Q: Which surface does this 68-residue minibinder cover? Its target is a pyridoxine 5'-phosphate oxidase dimerisation C-terminal domain-containing protein from an unclassified Streptomyces.

Target: MLRPKVGRQLRIVGGAEAVGRSAGERDFAERGRGSRLSAHLHKPTPPADRDEVLAEYARLSAAYPDEVPCSPSWTLYGIRPDEMEFWEAGPDRIHTRVSFRREAGGWQTEYLWP

Starting binder: RLRAELILDGDEIVDNDLVRVVPDALSPNDPRVLVRVGDPDSFERRDGQWTLRTRRRGGSVTLTLTPV

Here is the predicted structure of the unmutated complex.
Amino acid sequence: MLRPKVGRQLRIVGGAEAVGRSAGERDFAERGRGSRLSAHLHKPTPPADRDEVLAEYARLSAAYPDEVPCSPSWTLYGIRPDEMEFWEAGPDRIHTRVSFRREAGGWQTEYLWP
Amino acid sequence: RLRAELILDGDEIVDNDLVRVVPDALSPNDPRVLVRVGDPDSFERRDGQWTLRTRRRGGSVTLTLTPV
């Protein structure tokens, strides 16, 4: 019997905020060059085809031969988790489910029925 | 103020290109989850919520943000 390909899910819930610009810039700078250039590929009009995407990437690479500036649209959201659930597919629909809830002094963990 | 629901699907769902868990220096036992939202594959607005989806090799990320 074949198993489904997607086997795991993590759900995280909590308060969220946009991270400060300097922290976002530090995170951006740690990414590889390709990822940094790709963050600049956002345009209001969809590309015609893959060749247009590759041409724009090449243009950006040439425009930024050394440092790639952090994209103005680059945003980090920081989540402070207060609730999490892990789900993993199991045989015959006997899935693993674990719930985590923040309480004073730490996390409370409960297994859930499938 | 925002409240987030982050759903990570796939076989490798932590510390990937989209999500990073980092220590909080003021609360080392309360790490933050950083979600990179620069180039979502899609976004939609429904009932005052914003839902952003990004798919990568090995999994996907769905981030829903709700004003509170």
């Amino acid at each position: 019997m074949l198993r489904p390909k997607v086997g795991r899910q993590l759900r995280i819930v909590g308060g969220a905020e946009a991270v400060g610009r300097s922290a976002g810039e530090r995170d951006f700078a740690e990414r590889g060059r390709g990822s940094r250039l790709s963050a600049h590929l956002h345009k209001p009009t969809p590309p015609a085809d893959r060749d247009e995407v590759l041409a724009e990437y090449a243009r950006l690479s040439a425009a930024y031969p050394d440092e790639v500036p952090c994209s103005p649209s680059w945003t980090l959201y920081g989540i402070r988790p207060d609730e999490m659930e892990f789900w993993e597919a199991g045989p015959d629909r006997i899935h693993t489910r674990v719930s985590f809830r923040r309480e004073a002094g730490g996390w409370q963990t409960e297994y859930l029925w499938p | 103020r925002l409240r987030a629901e982050l759903i990570l699907d796939g076989d490798e769902i932590v510390d990937n290109d989209l999500v990073r868990v980092v220590p909080d220096a003021l609360s080392p036992n309360d790490p933050r989850v950083l979600v990179r939202v620069g180039d979502p594959d899609s976004f939609e607005r429904r009932d005052g919520q914003w839902t952003l989806r990004t798919r990568r090799r090995g999994g996907s990320v769905t981030l829903t943000l709700t004003p509170v």

A: Mostly exposed strand edges. The binder's first strand pairs with the target's backbone from Arg8 to Ala16, and its third strand with Thr75 to Ile79. All structures and outcomes here are computed, not measured.

Q: Will Ala4Arg with Asp9Ser let the binder engage the target more strongly?

A: No, far less strongly, by prediction. Binder Ala4 normally pairs with target Gly14 and rests against target Ile79, while binder Asp9 hydrogen-bonds to target Gln9. The candidate cannot be placed reliably. Arginine may be too bulky here, but either replacement could be responsible.

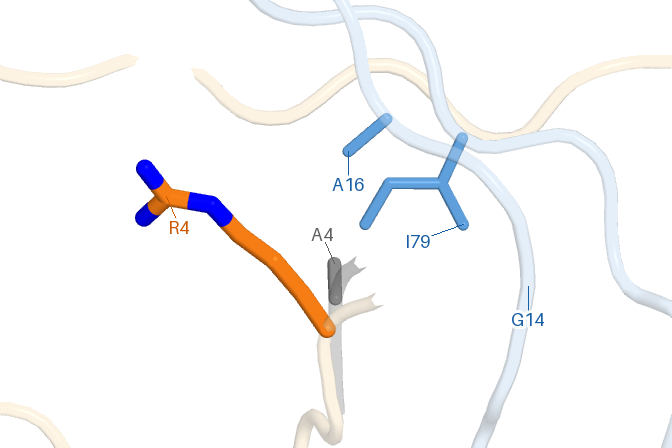
Ala4Arg near target Gly14, Ala16 and Ile79, with the old side chain gray, the new one orange and target residues blue. Here and below, any dashes link polar atoms that lie close in one sampled model; the discussion ignores those that don't recur across predictions.

Q: Is Arg3Glu harmful or helpful?

A: Neither, the predictions suggest. Binder Arg3 forms a salt bridge with target Asp82. Glutamate puts a like charge there instead, but hydrogen-bonds to the backbone of target Gly14, which may compensate. The start remains the running best.

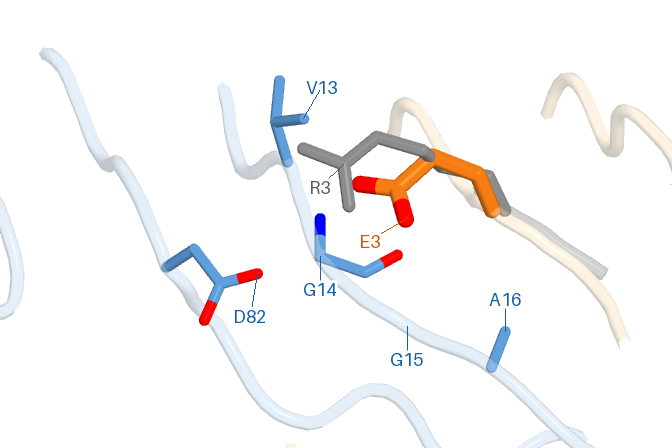
Arg3Glu near target Val13, Gly14 and Asp82.

Q: Does binding survive Ala4Ile intact?

A: No, predicted binding weakens greatly. Isoleucine keeps alanine's contacts with target Gly14 and Ile79 and reaches target Ala16, but binder Leu2 stops resting against that residue. The branched side chain probably crowds a space suited to a methyl group.

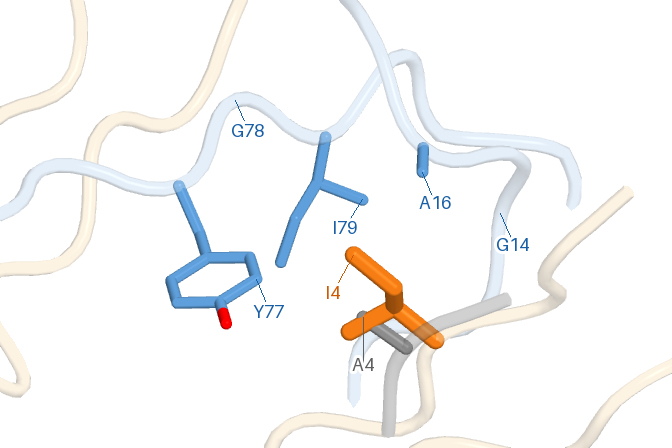
Ala4Ile near target Gly14, Ala16 and Ile79.

Q: Will Leu2Phe with Arg36Met strengthen the binder's hold?

A: No, it is modelled as about equally strong. Binder Phe2 retains leucine's contact with target Ala16 but loses target Tyr77. Binder Met36 gives up the salt bridge to target Asp27 and lies against target Arg31 and Trp74. Removing a positive charge beside that arginine may offset the loss.

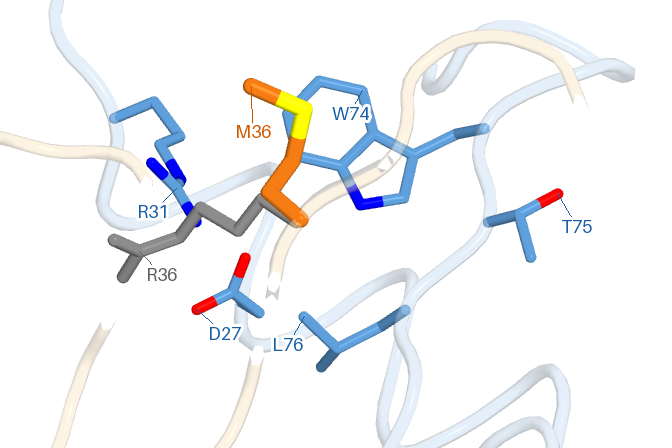
Arg36Met near target Asp27, Arg31 and Trp74.

Q: Are Leu6Lys and Asp39Ser together harmful or helpful?

A: Very harmful, according to the prediction. Binder Leu6 nestles against target Ile12 and Ile79, whereas binder Asp39 only grazes target Ala39 and His42. No dependable arrangement emerges for the candidate. A charge between the isoleucines is the likelier cause, though this pair cannot establish it.

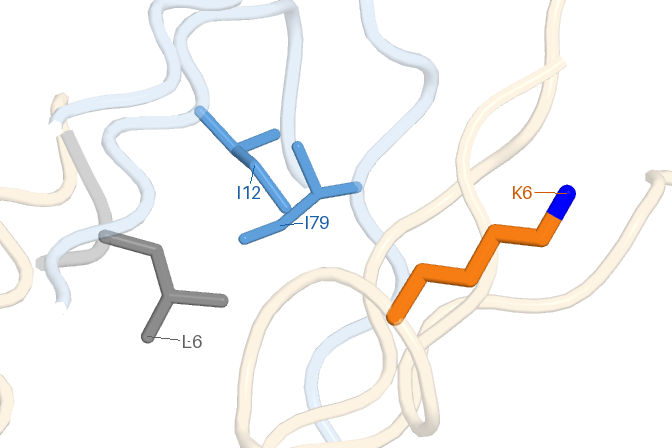
Leu6Lys laid onto the earlier pose, near target Ile12 and Ile79.

Q: Does binding come through Leu6Tyr with Asp9Met intact?

A: No, it is expected to weaken sharply. Binder Tyr6 still touches target Ile12 and Ile79, while binder Met9 meets target Gln9 without aspartate's hydrogen bond. Binder Leu8 also loses its side-chain contact with target Leu10. The larger ring, the missing bond or both may matter.

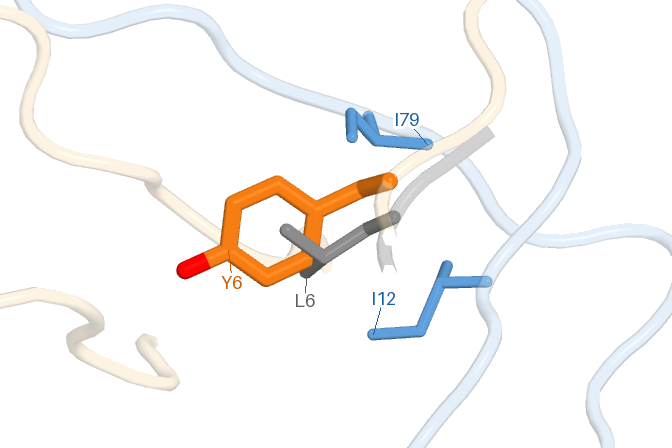
Leu6Tyr near target Ile12 and Ile79.

Q: Will Ile7Lys with Val35Tyr make the binder engage more strongly?

A: No, predicted engagement is much weaker. Binder Ile7 ordinarily leans on target Gln9, and binder Val35 pairs with the backbone of target Tyr77. The candidate's placement is too uncertain to give new contacts. Both pairing strands change at once, so the effects cannot be separated.

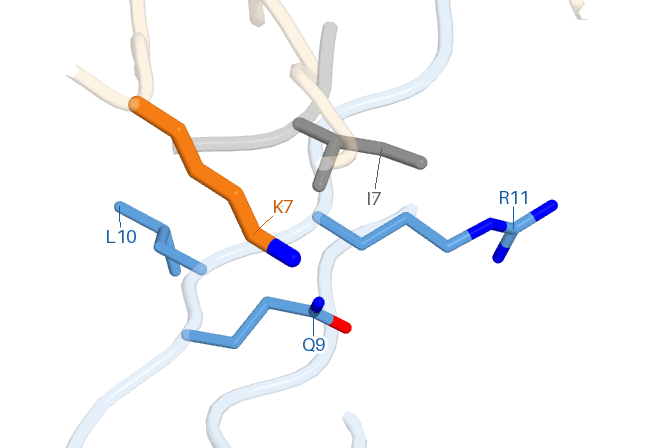
Ile7Lys laid onto the earlier pose, near target Gln9, Leu10 and Arg11.

Q: Does Arg3Ala with Ala4Glu harm or help?

A: It harms predicted binding severely. The original residues contact target Gly14, Asp82 and Ile79, but the candidate has no trustworthy docked position. Since binder position 3 tolerates glutamate, suspicion falls on Ala4Glu, which would bring bulk and charge against the target's nonpolar Ile79.

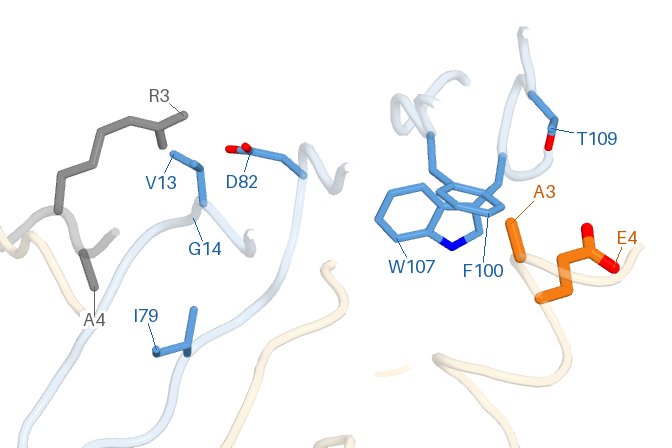
Arg3Ala and Ala4Glu laid onto the earlier pose, near target Gly14, Ile79 and Asp82.

Q: Does binding survive Leu6Lys alone?

A: No, computed binding is far weaker. Leucine's fit against target Ile12 and Ile79 again gives way to an uncertain complex, so this replacement is damaging without Asp39Ser. Burying lysine means stripping water from its charge, a cost that hydrophobic neighbours presumably cannot repay.

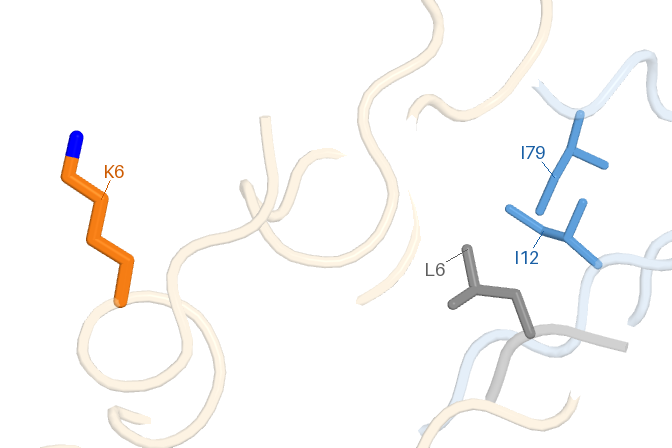
Leu6Lys laid onto the earlier pose, beside target Ile12 and Ile79.

Q: Will Leu2Tyr with Asp39Asn tighten the interaction?

A: No, its predicted strength is about the same. Binder Tyr2 preserves leucine's contacts with target Ala16 and Tyr77. Binder Asn39 hydrogen-bonds to target His42, which aspartate merely brushes. That bond may add little because it displaces bonds to water.

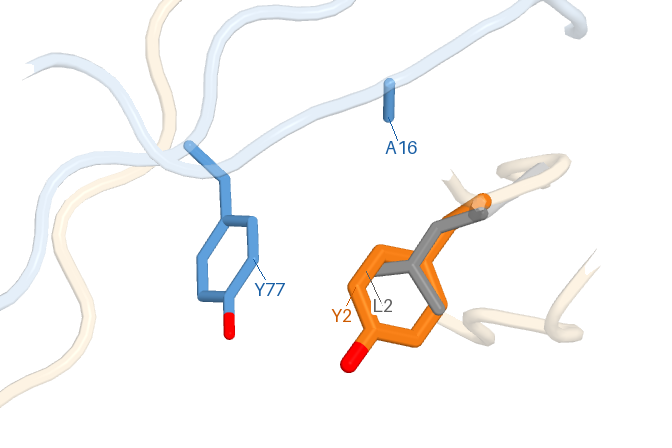
Leu2Tyr near target Ala16 and Tyr77.

Q: Is Ala4Val with Leu65Val harmful or helpful?

A: Markedly harmful, as modelled. Binder Val4 adds contact with target Ala16, as isoleucine does, suggesting similar crowding. Shortening binder Leu65 removes its contact with target Tyr77, and salt bridges to target Arg80 and Asp82 disappear elsewhere. Either replacement may contribute, and the start is still the running best.

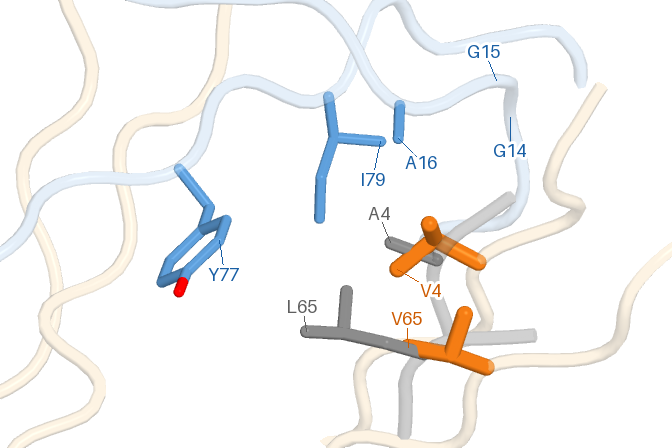
Ala4Val and Leu65Val near target Ala16, Tyr77 and Ile79.

Q: Does binding survive Gly58Asn intact?

A: Yes, and it is predicted to improve. Neither residue at this binder loop position touches the target consistently. Elsewhere, binder Val33 trades target Ile12 for Pro81, and binder Arg36 trades target Asp27 for Ala39 and His42. The contacts do not clearly explain the gain. This candidate becomes the running best.

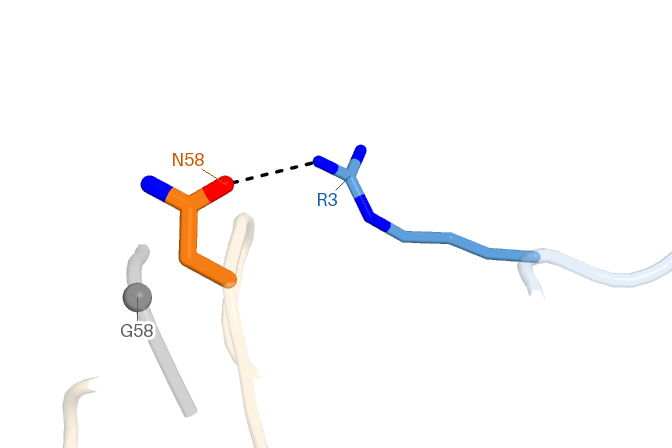
Gly58Asn with target Arg3, the old binder laid onto the new pose.

Q: Will adding Arg3Val and Ser27Glu let it engage more strongly?

A: No, much less strongly in the prediction. Binder Val3 lies against target Arg11 and Val13, without arginine's bridge to target Asp82. Binder position 27 makes no lasting contact either way. The binder shifts so that its Leu2 takes over from Ala4 in pairing with target Gly14, suggesting a strand slipping out of register. Neither replacement is isolated.

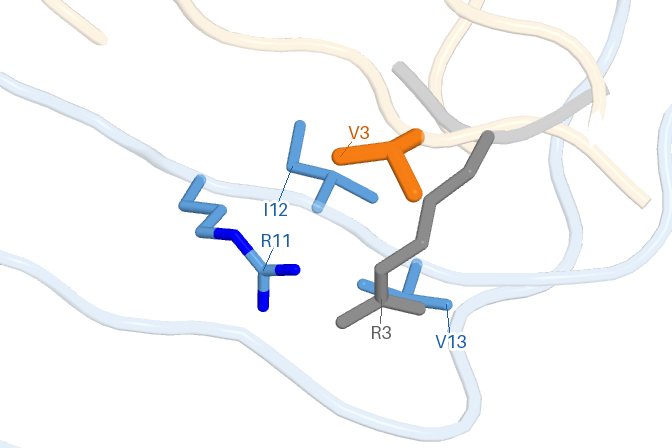
Arg3Val near target Arg11, Ile12 and Val13, the old binder laid onto the new pose.

Q: Is Asp17Pro with Gly38Ala harmful or helpful?

A: Helpful, the prediction indicates. Binder Pro17 keeps the backbone hydrogen bond to target Arg31. Binder Ala38, where glycine has no stable contact, touches target Ala39 and bonds through its backbone to target Ser73. Binder Arg36 also regains target Asp27. Both replacements could stiffen their loops, so neither takes sole credit. Both join Gly58Asn in the running best.

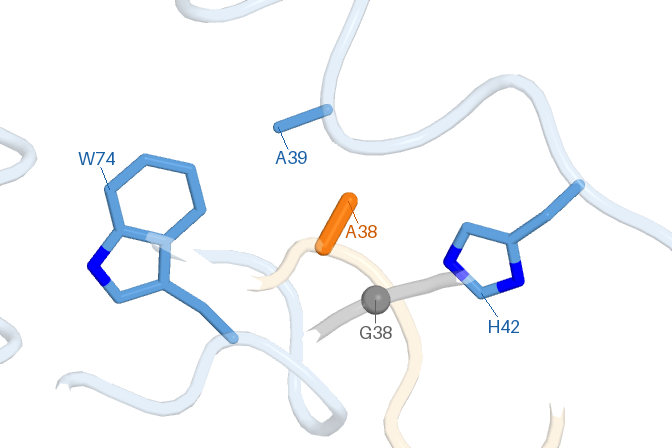
Gly38Ala near target Ala39, His42 and Trp74.

Q: Does binding withstand Leu2Tyr with Pro31Phe?

A: Yes, it is computed to stay about level. Binder Tyr2 holds the contact with target Ala16. Binder Phe31 keeps proline's contact with target Pro81 and reaches target Met84 and Trp107, but binder Arg32 loses a salt bridge to target Glu17. These changes may cancel, and neither replacement is kept.

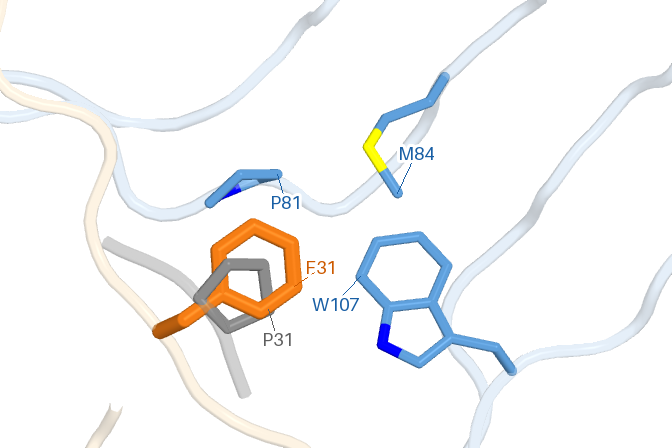
Pro31Phe near target Pro81, Met84 and Trp107.

Q: Will Ile13Leu with Asn29Gly give stronger engagement?

A: No, about the same strength is expected. Binder Leu13 keeps target Arg8 and Leu10 while exchanging target Gln9 for Phe86, plausibly an even trade. Binder position 29 has no persistent target contact before or after. The running best is unchanged.

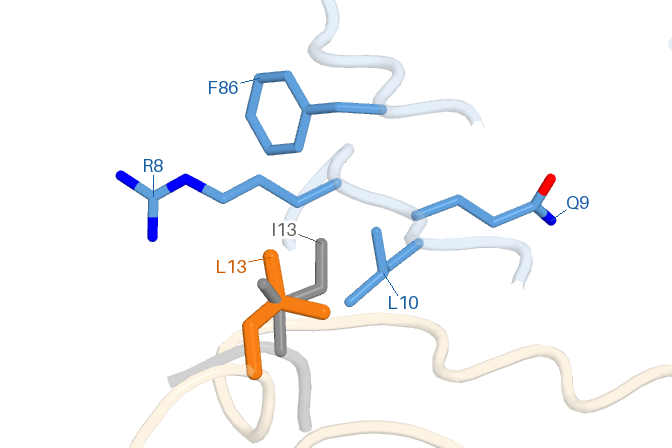
Ile13Leu near target Arg8, Gln9, Leu10 and Phe86.

Q: Which design is best overall?

A: The one carrying Asp17Pro, Gly38Ala and Gly58Asn. It is predicted to bind far better than the start, with a confidently modelled interface.

Its sequence: RLRAELILDGDEIVDNPLVRVVPDALSPNDPRVLVRVADPDSFERRDGQWTLRTRRRNGSVTLTLTPV

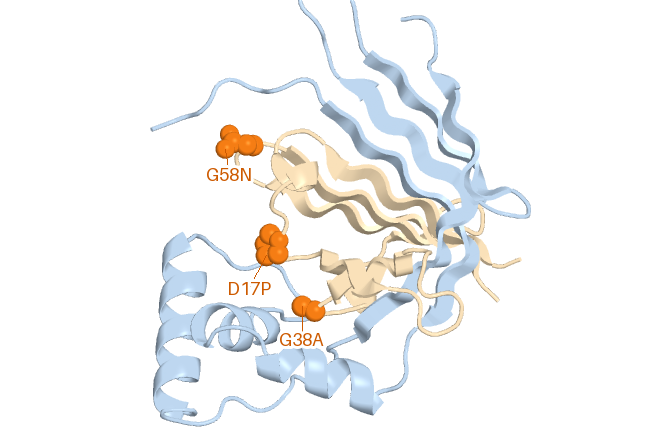
The whole final complex, target pale blue and binder pale orange, with the side chains from Asp17Pro, Gly38Ala and Gly58Asn as orange spheres.

Q: What does this target want from a binder?

A: The predictions favor backbone pairing along its strand edges, through binder positions 2, 4, 6 and 8 on one side and 33, 35 and 37 on the other. They favor a small alanine at binder position 4, beside target Ile79, and a nonpolar leucine at 6, against target Ile12 and Ile79. In the binder's loops they favor Pro17 together with Ala38, and Asn58 for reasons that remain unclear.

There is latitude elsewhere: binder position 2 accepts aromatic rings, and the salt bridges from binder Arg3 and Arg36 appear dispensable in some candidates. Extra contact alone does not guarantee a predicted gain. The things to avoid are larger side chains at binder position 4, lysine and possibly a bulky ring at 6, and changes that shift the first strand's register.